Scientist: The target is a cell wall hydrolase from a Desulfurellales bacterium, possibly just one domain: MKAINTILLPGDIDYGWRTIRMEAANQGDLGMLGVAYVLRNRLEWRRNDRWATLAQVCLDWLQFSEWREADATFLPTLAYVLDATGLRCLNALVTALSGTQPDPTQGARHYFNPKHANPAWARGKAPCVVISDHHFFNNVA

The starting design is an 81-residue minibinder: NEREEFIEFLRELISAIDAELEKVDPDDEQGRLLLKVLRLLAQSELNDIEDDGDGVISEEEFEGYKKEYEELYKDVIKKIQ

Predicted structure:
Amino acid sequence: MKAINTILLPGDIDYGWRTIRMEAANQGDLGMLGVAYVLRNRLEWRRNDRWATLAQVCLDWLQFSEWREADATFLPTLAYVLDATGLRCLNALVTALSGTQPDPTQGARHYFNPKHANPAWARGKAPCVVISDHHFFNNVA
Amino acid sequence: NEREEFIEFLRELISAIDAELEKVDPDDEQGRLLLKVLRLLAQSELNDIEDDGDGVISEEEFEGYKKEYEELYKDVIKKIQ
């Protein structure tokens, strides 16, 4: 699988692995990779907007007010201090963006956990794959 | 021109990162992952530049981008030591 061809900054990497941590920390490595690929697939879907960034994908999708208030600036450094879970999330992000493993979600741009949500956009649609608790969809407009 | 100089710089940087990856202690999971992150940043930039074949980079832009990558590389190497 090919590496992504969109410009990435250190801040994009920071937003990316933190998003995966918030969304999939308890979903196993394959679940983390699934969310990482959804981020990639959404960023690639925006390629007609050449100024779209991975950080914007993360912010638009999550809409966490505390997240936005805590750190809205891109850092010019890779000086992370990561615990074991953070390293796994970062590894999932790097794997998806570099394309060193195939996309386990079959191009999904949407997912949800049915234990916590029942979104209207999923009504009448079948997931293309289920990984741990997450139902992934590649058939949403 | 500066576009071609920046492409050459990015290719040399990726090569240096690959050489460093062969040297880093296999058990230093964080150090290896940070090198892979920097490699990904450089490769994604190179892919983007190559897709825009008639793009222009000013001397000021080239010097700035190069300095930022050099500082990132230095910071990553420092964390591995």

How does it sit?

Colleague: All structures and binding outcomes here are computed predictions, not measurements. The binder's second helix lays L33, V37, L40 and L41 against a hydrophobic patch that includes target L8, I13, L90 and V94. Further along, binder S44, N47 and D51 hydrogen-bond to the target's N-terminal loop. From the third helix, L72 and K79 reach target P10 and A79.

Scientist: What about L33K, L34I, L41W and D52N together?

Colleague: L33 contacts target L87, L90, N91 and V94, and L41 contacts target L8, L9, P10 and I13. L34 and D52 only graze target L78 and R50. Predicted binding is greatly reduced, and no reliable pose emerges. A charge at 33 or a bulky ring at 41 could disrupt the hydrophobic packing.

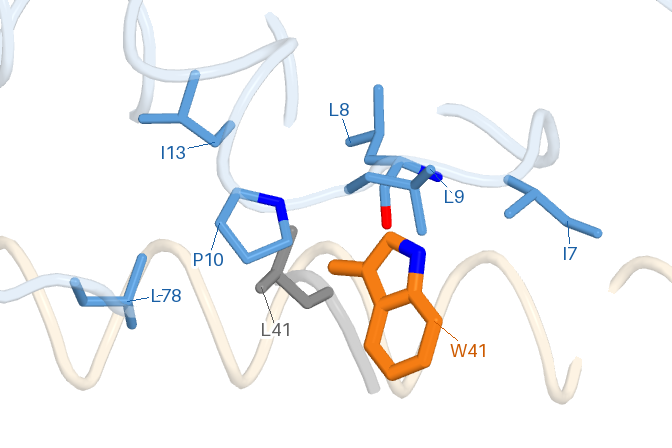
L41W overlaid on the earlier pose near target L8, P10 and I13, with the old side chain gray, the new one orange and target residues blue. Throughout, dashed lines are the polar contacts of just the one model drawn; the text counts only contacts that most of the models share.

Scientist: And Q30R, D51A and D52S?

Colleague: Q30 rests on target L87, D51 hydrogen-bonds to target N5, and D52 is peripheral. The combination is predicted to be about neutral. R30 keeps the L87 contact, while A51 and S52 make no lasting ones. Binder N47 loses its hydrogen bond and S44 gains one to the backbone of target L8, so the polar contacts seem somewhat interchangeable.

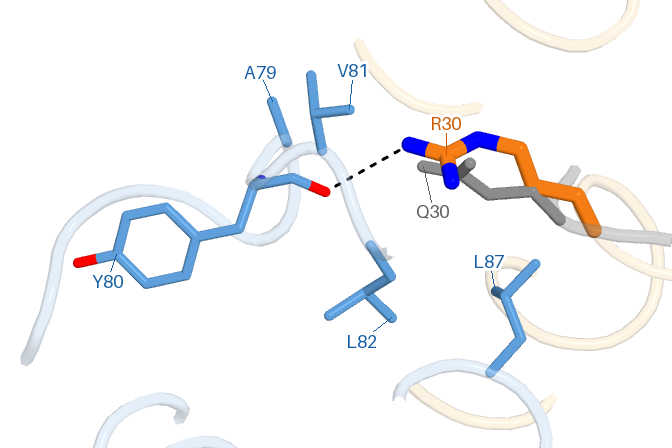
Q30R beside target L82 and L87.

Scientist: What happens with L33D, S44D, D48A and L72E?

Colleague: L33 sits in the hydrophobic patch, S44 bonds to the backbone of target T6, and D48 and L72 touch target I7 and P10. This is a much poorer predicted binder, with no dependable pose. Three new carboxylates facing largely nonpolar surface are probably costly to strip of water.

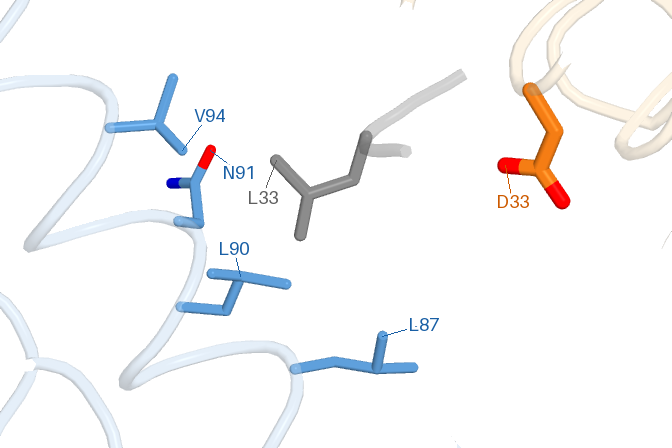
L33D overlaid on the earlier pose among target L87, L90, N91 and V94.

Scientist: How do Q30T, L72K and K79V fare?

Colleague: The original residues lean on target L87, P10 and A79, respectively. Predicted affinity decreases sharply. T30 and K72 hardly reach those partners, and V79 shifts to target P76. Loosening several contacts around the central patch at once may explain it.

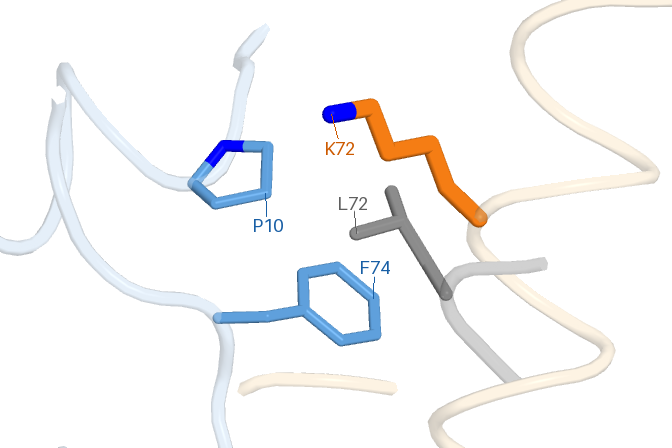
L72K near target P10 and F74, with the old binder overlaid on the new pose.

Scientist: Suppose we take Q30E, L33I and L38V.

Colleague: Q30 touches target L87, L33 spans target L87 to V94, and L38 meets target L78. Predicted binding is essentially unchanged. E30 retains L87, and I33 keeps all its partners except V94, which binder V37 picks up. V38 lets go, and binder N47 and D51 lose their hydrogen bonds. Isoleucine apparently preserves the hydrophobic character this spot needs.

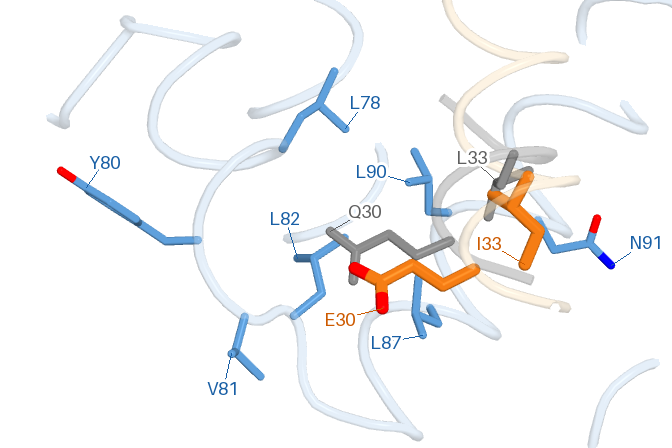
L33I and Q30E near target L87, L90 and N91.

Scientist: What of L34D, L40Y, L41F and Q43P?

Colleague: L40 lies against target L8 and L97, L41 against the stretch from target L8 to I13, and L34 and Q43 skim target L78 and A3. The design underperforms badly in silico and has no trustworthy pose. Two aromatic rings may crowd the interface, and proline tends to break a helix.

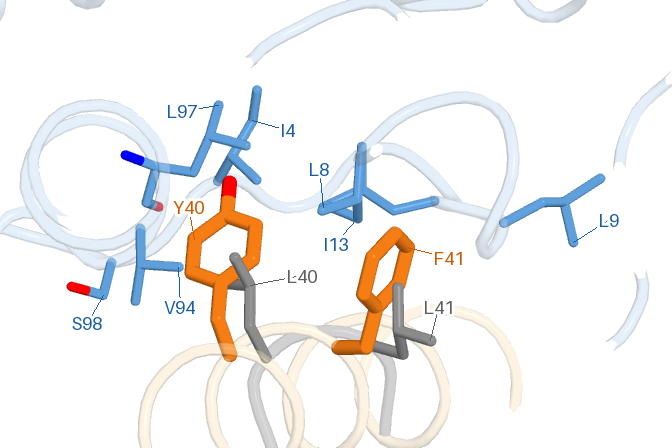
L41F and L40Y overlaid on the earlier pose near target L8, I13 and L97.

Scientist: And L41M, N47A and D48Y?

Colleague: L41 is in the central patch, N47 bonds to the backbone of target I4, and D48 touches target I7. The set is predicted to be strongly deleterious, again without a credible pose. Leucine's shape may matter at 41, though that position never changes alone.

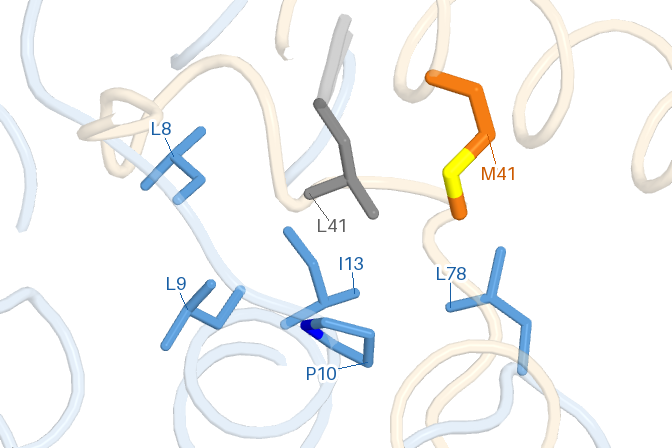
L41M overlaid on the earlier pose near target L8, P10 and I13.

Scientist: What do Q43R, V76S and K79Y do?

Colleague: Q43 and V76 brush target A3 and L78, while K79 rests on target A79. Predicted affinity decreases. Y79 moves onto target Y80, R43 and S76 make no stable contact, and binder N47 loses its hydrogen bond. Binder Q30 and L34 gain contacts with target A79, so the contacts give no clear explanation.

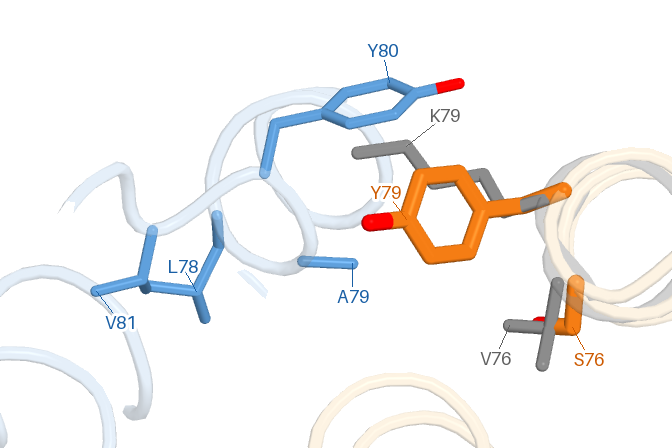
K79Y and V76S near target L78, A79 and Y80.

Scientist: How about L33N, L72M, D75Y and K79I?

Colleague: L33 sits on the target helix around L90, L72 and K79 touch target P10 and A79, and D75 grazes target T77. It is a far poorer predicted binder. M72 and Y75 settle on target L75, but I79 and N33 scarcely touch anything. Like lysine and aspartate, asparagine is probably too polar for position 33.

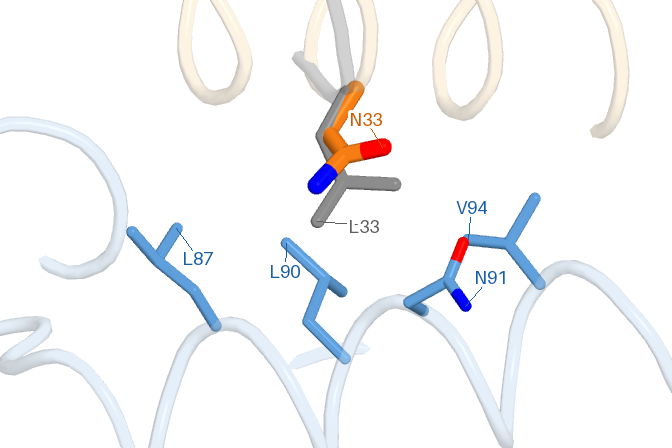
L33N facing target L87, L90, N91 and V94.

Scientist: What about L33I, K36Y and D48N?

Colleague: L33 has its usual partners around target L90, K36 skims target V94, and D48 touches target I7. Predicted binding is improved, and this becomes the best design so far. I33 holds target L87, L90 and N91, while Y36 and binder V37 cover V94. N48 keeps I7 and adds a hydrogen bond to the backbone of target N5. An amide can donate such a bond where a carboxylate cannot, though no mutation is isolated here.

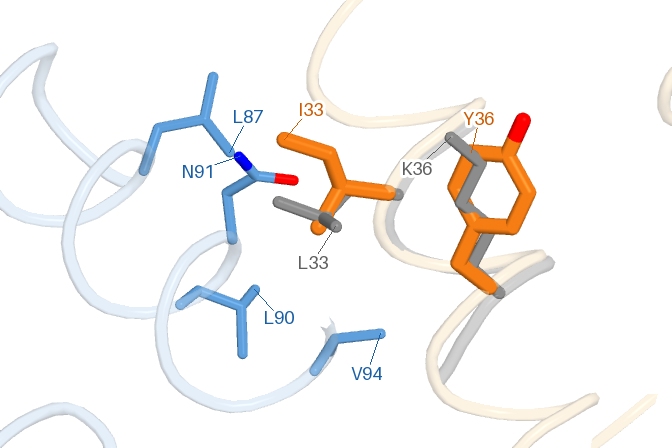
L33I and K36Y against target L87, L90, N91 and V94.

Scientist: From there, what do Y36K, G53K, Y65R and L72W give?

Colleague: Y36 covers target V94, G53 and Y65 have no regular partners, and L72 touches target P10 and L78. The design outperforms its parent in silico, so all four mutations carry forward in the best design so far. W72 lies on P10 and bonds to the backbone of target P76, plausibly because its indole offers both a flat face and a donor. Binder L34 and L38 gain target Y80 and L78. K53 stays clear, and R65 and K36 only brush target L9 and V94, so tyrosine at 36 looks dispensable.

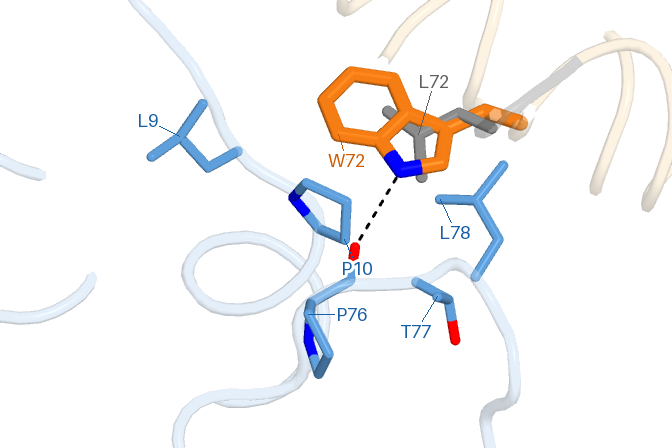
L72W beside target P10 and P76.

Scientist: Now L40V, N48G and D51N?

Colleague: L40 contacts target L8, L97 and S98, while N48 and D51 both bond to target N5. This is a poorer predicted binder than the best design so far. V40 trades L8 for target V94, and both hydrogen bonds disappear. Valine may be too short to span the site, and glycine may also weaken the helix.

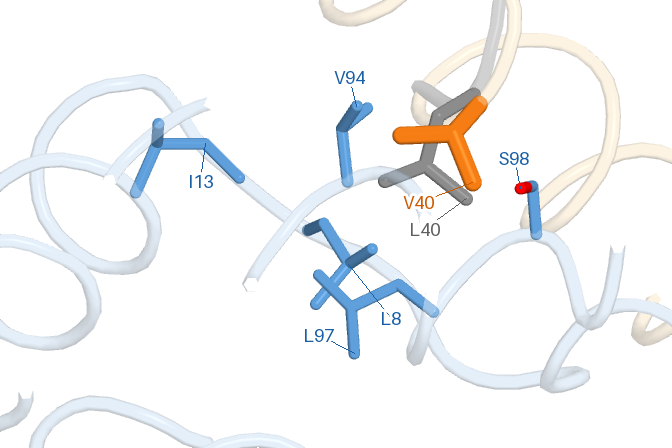
L40V among target L8, V94, L97 and S98.

Scientist: And Q30E, L38V and S44T?

Colleague: Q30 touches target L82 and L87, L38 touches target L78, and S44 nestles against target I4 and L8 while bonding to the T6 backbone. Predicted binding is reduced. E30 keeps its partners, V38 nearly loses L78, and both T44 and binder N47 lose a backbone bond. Since Q30E and L38V were tolerated earlier, threonine's extra methyl is a suspect, although the background differs.

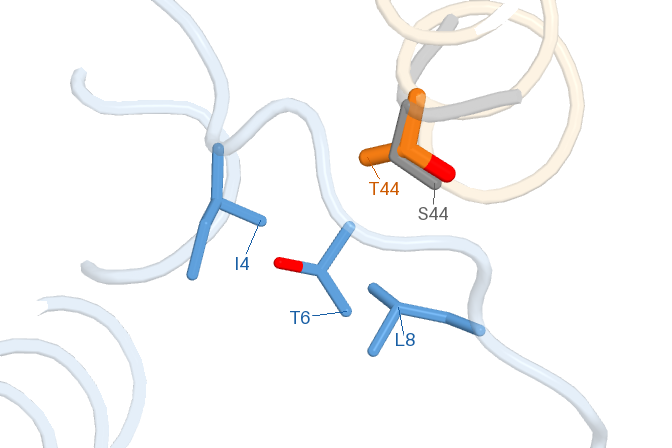
S44T beside target I4, T6 and L8.

Scientist: What comes of K36R, L40V, E45D and N47Q?

Colleague: K36 grazes target V94, L40 bridges target L8 and L97, E45 touches target I7, and N47 bonds to the backbone of target A3 and I4. Predicted affinity decreases steeply. R36 gains hydrogen bonds to target N91 and T95, but V40 again misses L8, D45 slips from I7, and Q47 makes neither backbone bond. Binder W72 loses its bond too. The new bonds apparently cannot offset these losses.

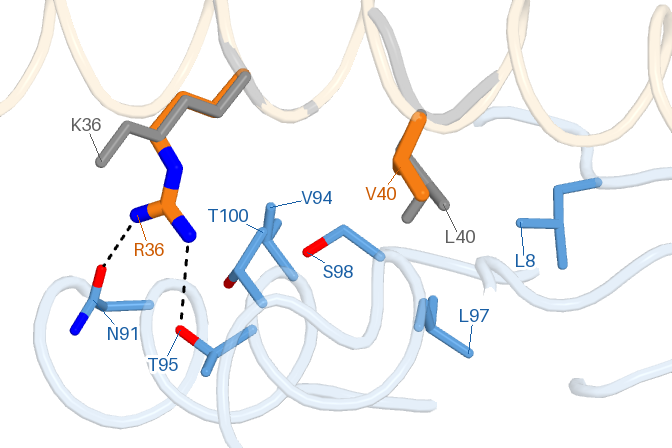
L40V and K36R near target N91, V94, T95 and L97.

Scientist: How do L34T, L38Q, S44T and D51L fare?

Colleague: L34 and L38 rest on target Y80 and L78, and S44 and D51 bond to target T6 and N5. Together they are predicted to be highly deleterious. T34 and Q38 bond to the backbone of target Y80 and T77, but T44 and L51 lose their bonds, and binder I33 leaves target L87. Polar replacements for the leucines may shift how the helix sits.

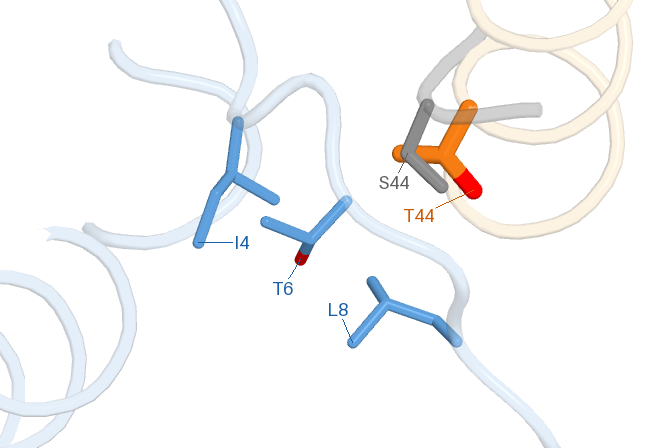
S44T near target I4, T6 and L8.

Scientist: What about K36W, N47I and N48M?

Colleague: K36 is marginal at target V94, while the two asparagines bond to the backbone of target A3, I4 and N5. The design underperforms heavily in silico. W36 spreads over target V94, S98 and T100, and I47 and M48 still touch target N5 and I7. Neither can replace the amide bonds, which likely leaves that backbone short of partners.

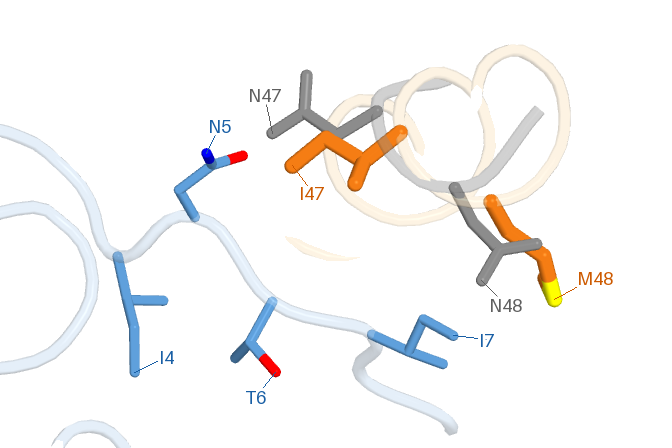
N47I and N48M along target I4 to I7, with the old binder overlaid on the new pose.

Scientist: And E29I, Q30G, D51T and K79M?

Colleague: E29 and Q30 touch target L87, Q30 also reaches target L82, D51 bonds to target N5, and K79 skims target L78 and A79. Predicted binding is greatly reduced. I29 and M79 make no lasting contact, and G30 and T51 only faint ones. Uncovering L87 and putting glycine in the helix are plausible causes.

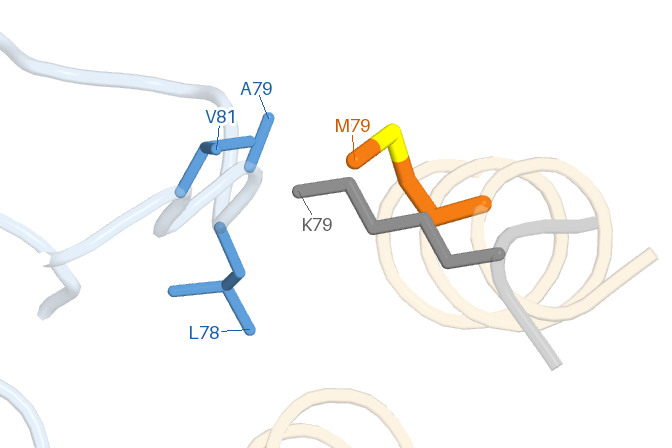
K79M near target L78, A79 and V81.

Scientist: Which design is best overall?

Colleague: The one with L33I, D48N, G53K, Y65R and L72W, a far better predicted binder than the start, with a confidently modelled interface: NEREEFIEFLRELISAIDAELEKVDPDDEQGRILLKVLRLLAQSELNNIEDDKDGVISEEEFEGRKKEYEEWYKDVIKKIQ

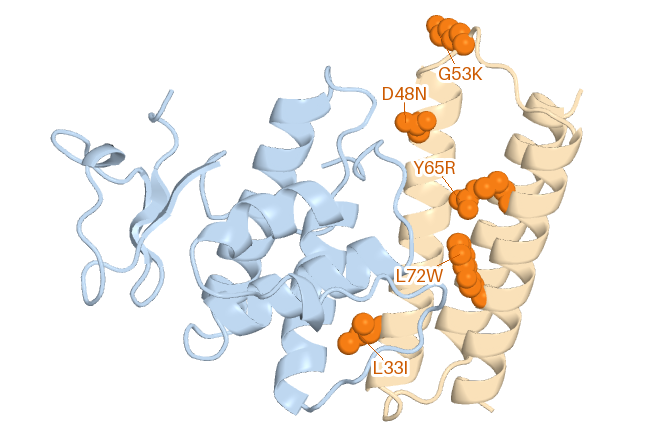
The final complex, with the target pale blue, the binder pale orange and side chains that differ from the start as orange spheres.

Scientist: So what does this target want from a binder?

Colleague: The predictions favor a helix with an aliphatic face: isoleucine or leucine at 33, valine at 37, and leucines at 40 and 41, covering target L8, I13, L87, L90, V94 and L97. Binder L34 and L38 extend that face to target Y80 and L78. Along the target's N-terminal loop, they favor compact hydrogen-bonding side chains, serine at 44 and asparagines at 47 and 48. Tryptophan at 72 suits target P10 and P76. Position 30 accepts long polar residues, and D51's bond is dispensable in at least some backgrounds.

The predictions disfavor polar or charged residues at 33, shortening L40, replacing L41 or S44, losing the amides at 47 and 48, and putting proline or glycine in the binding helix. Because mutations always come in groups, each of these preferences is an inference.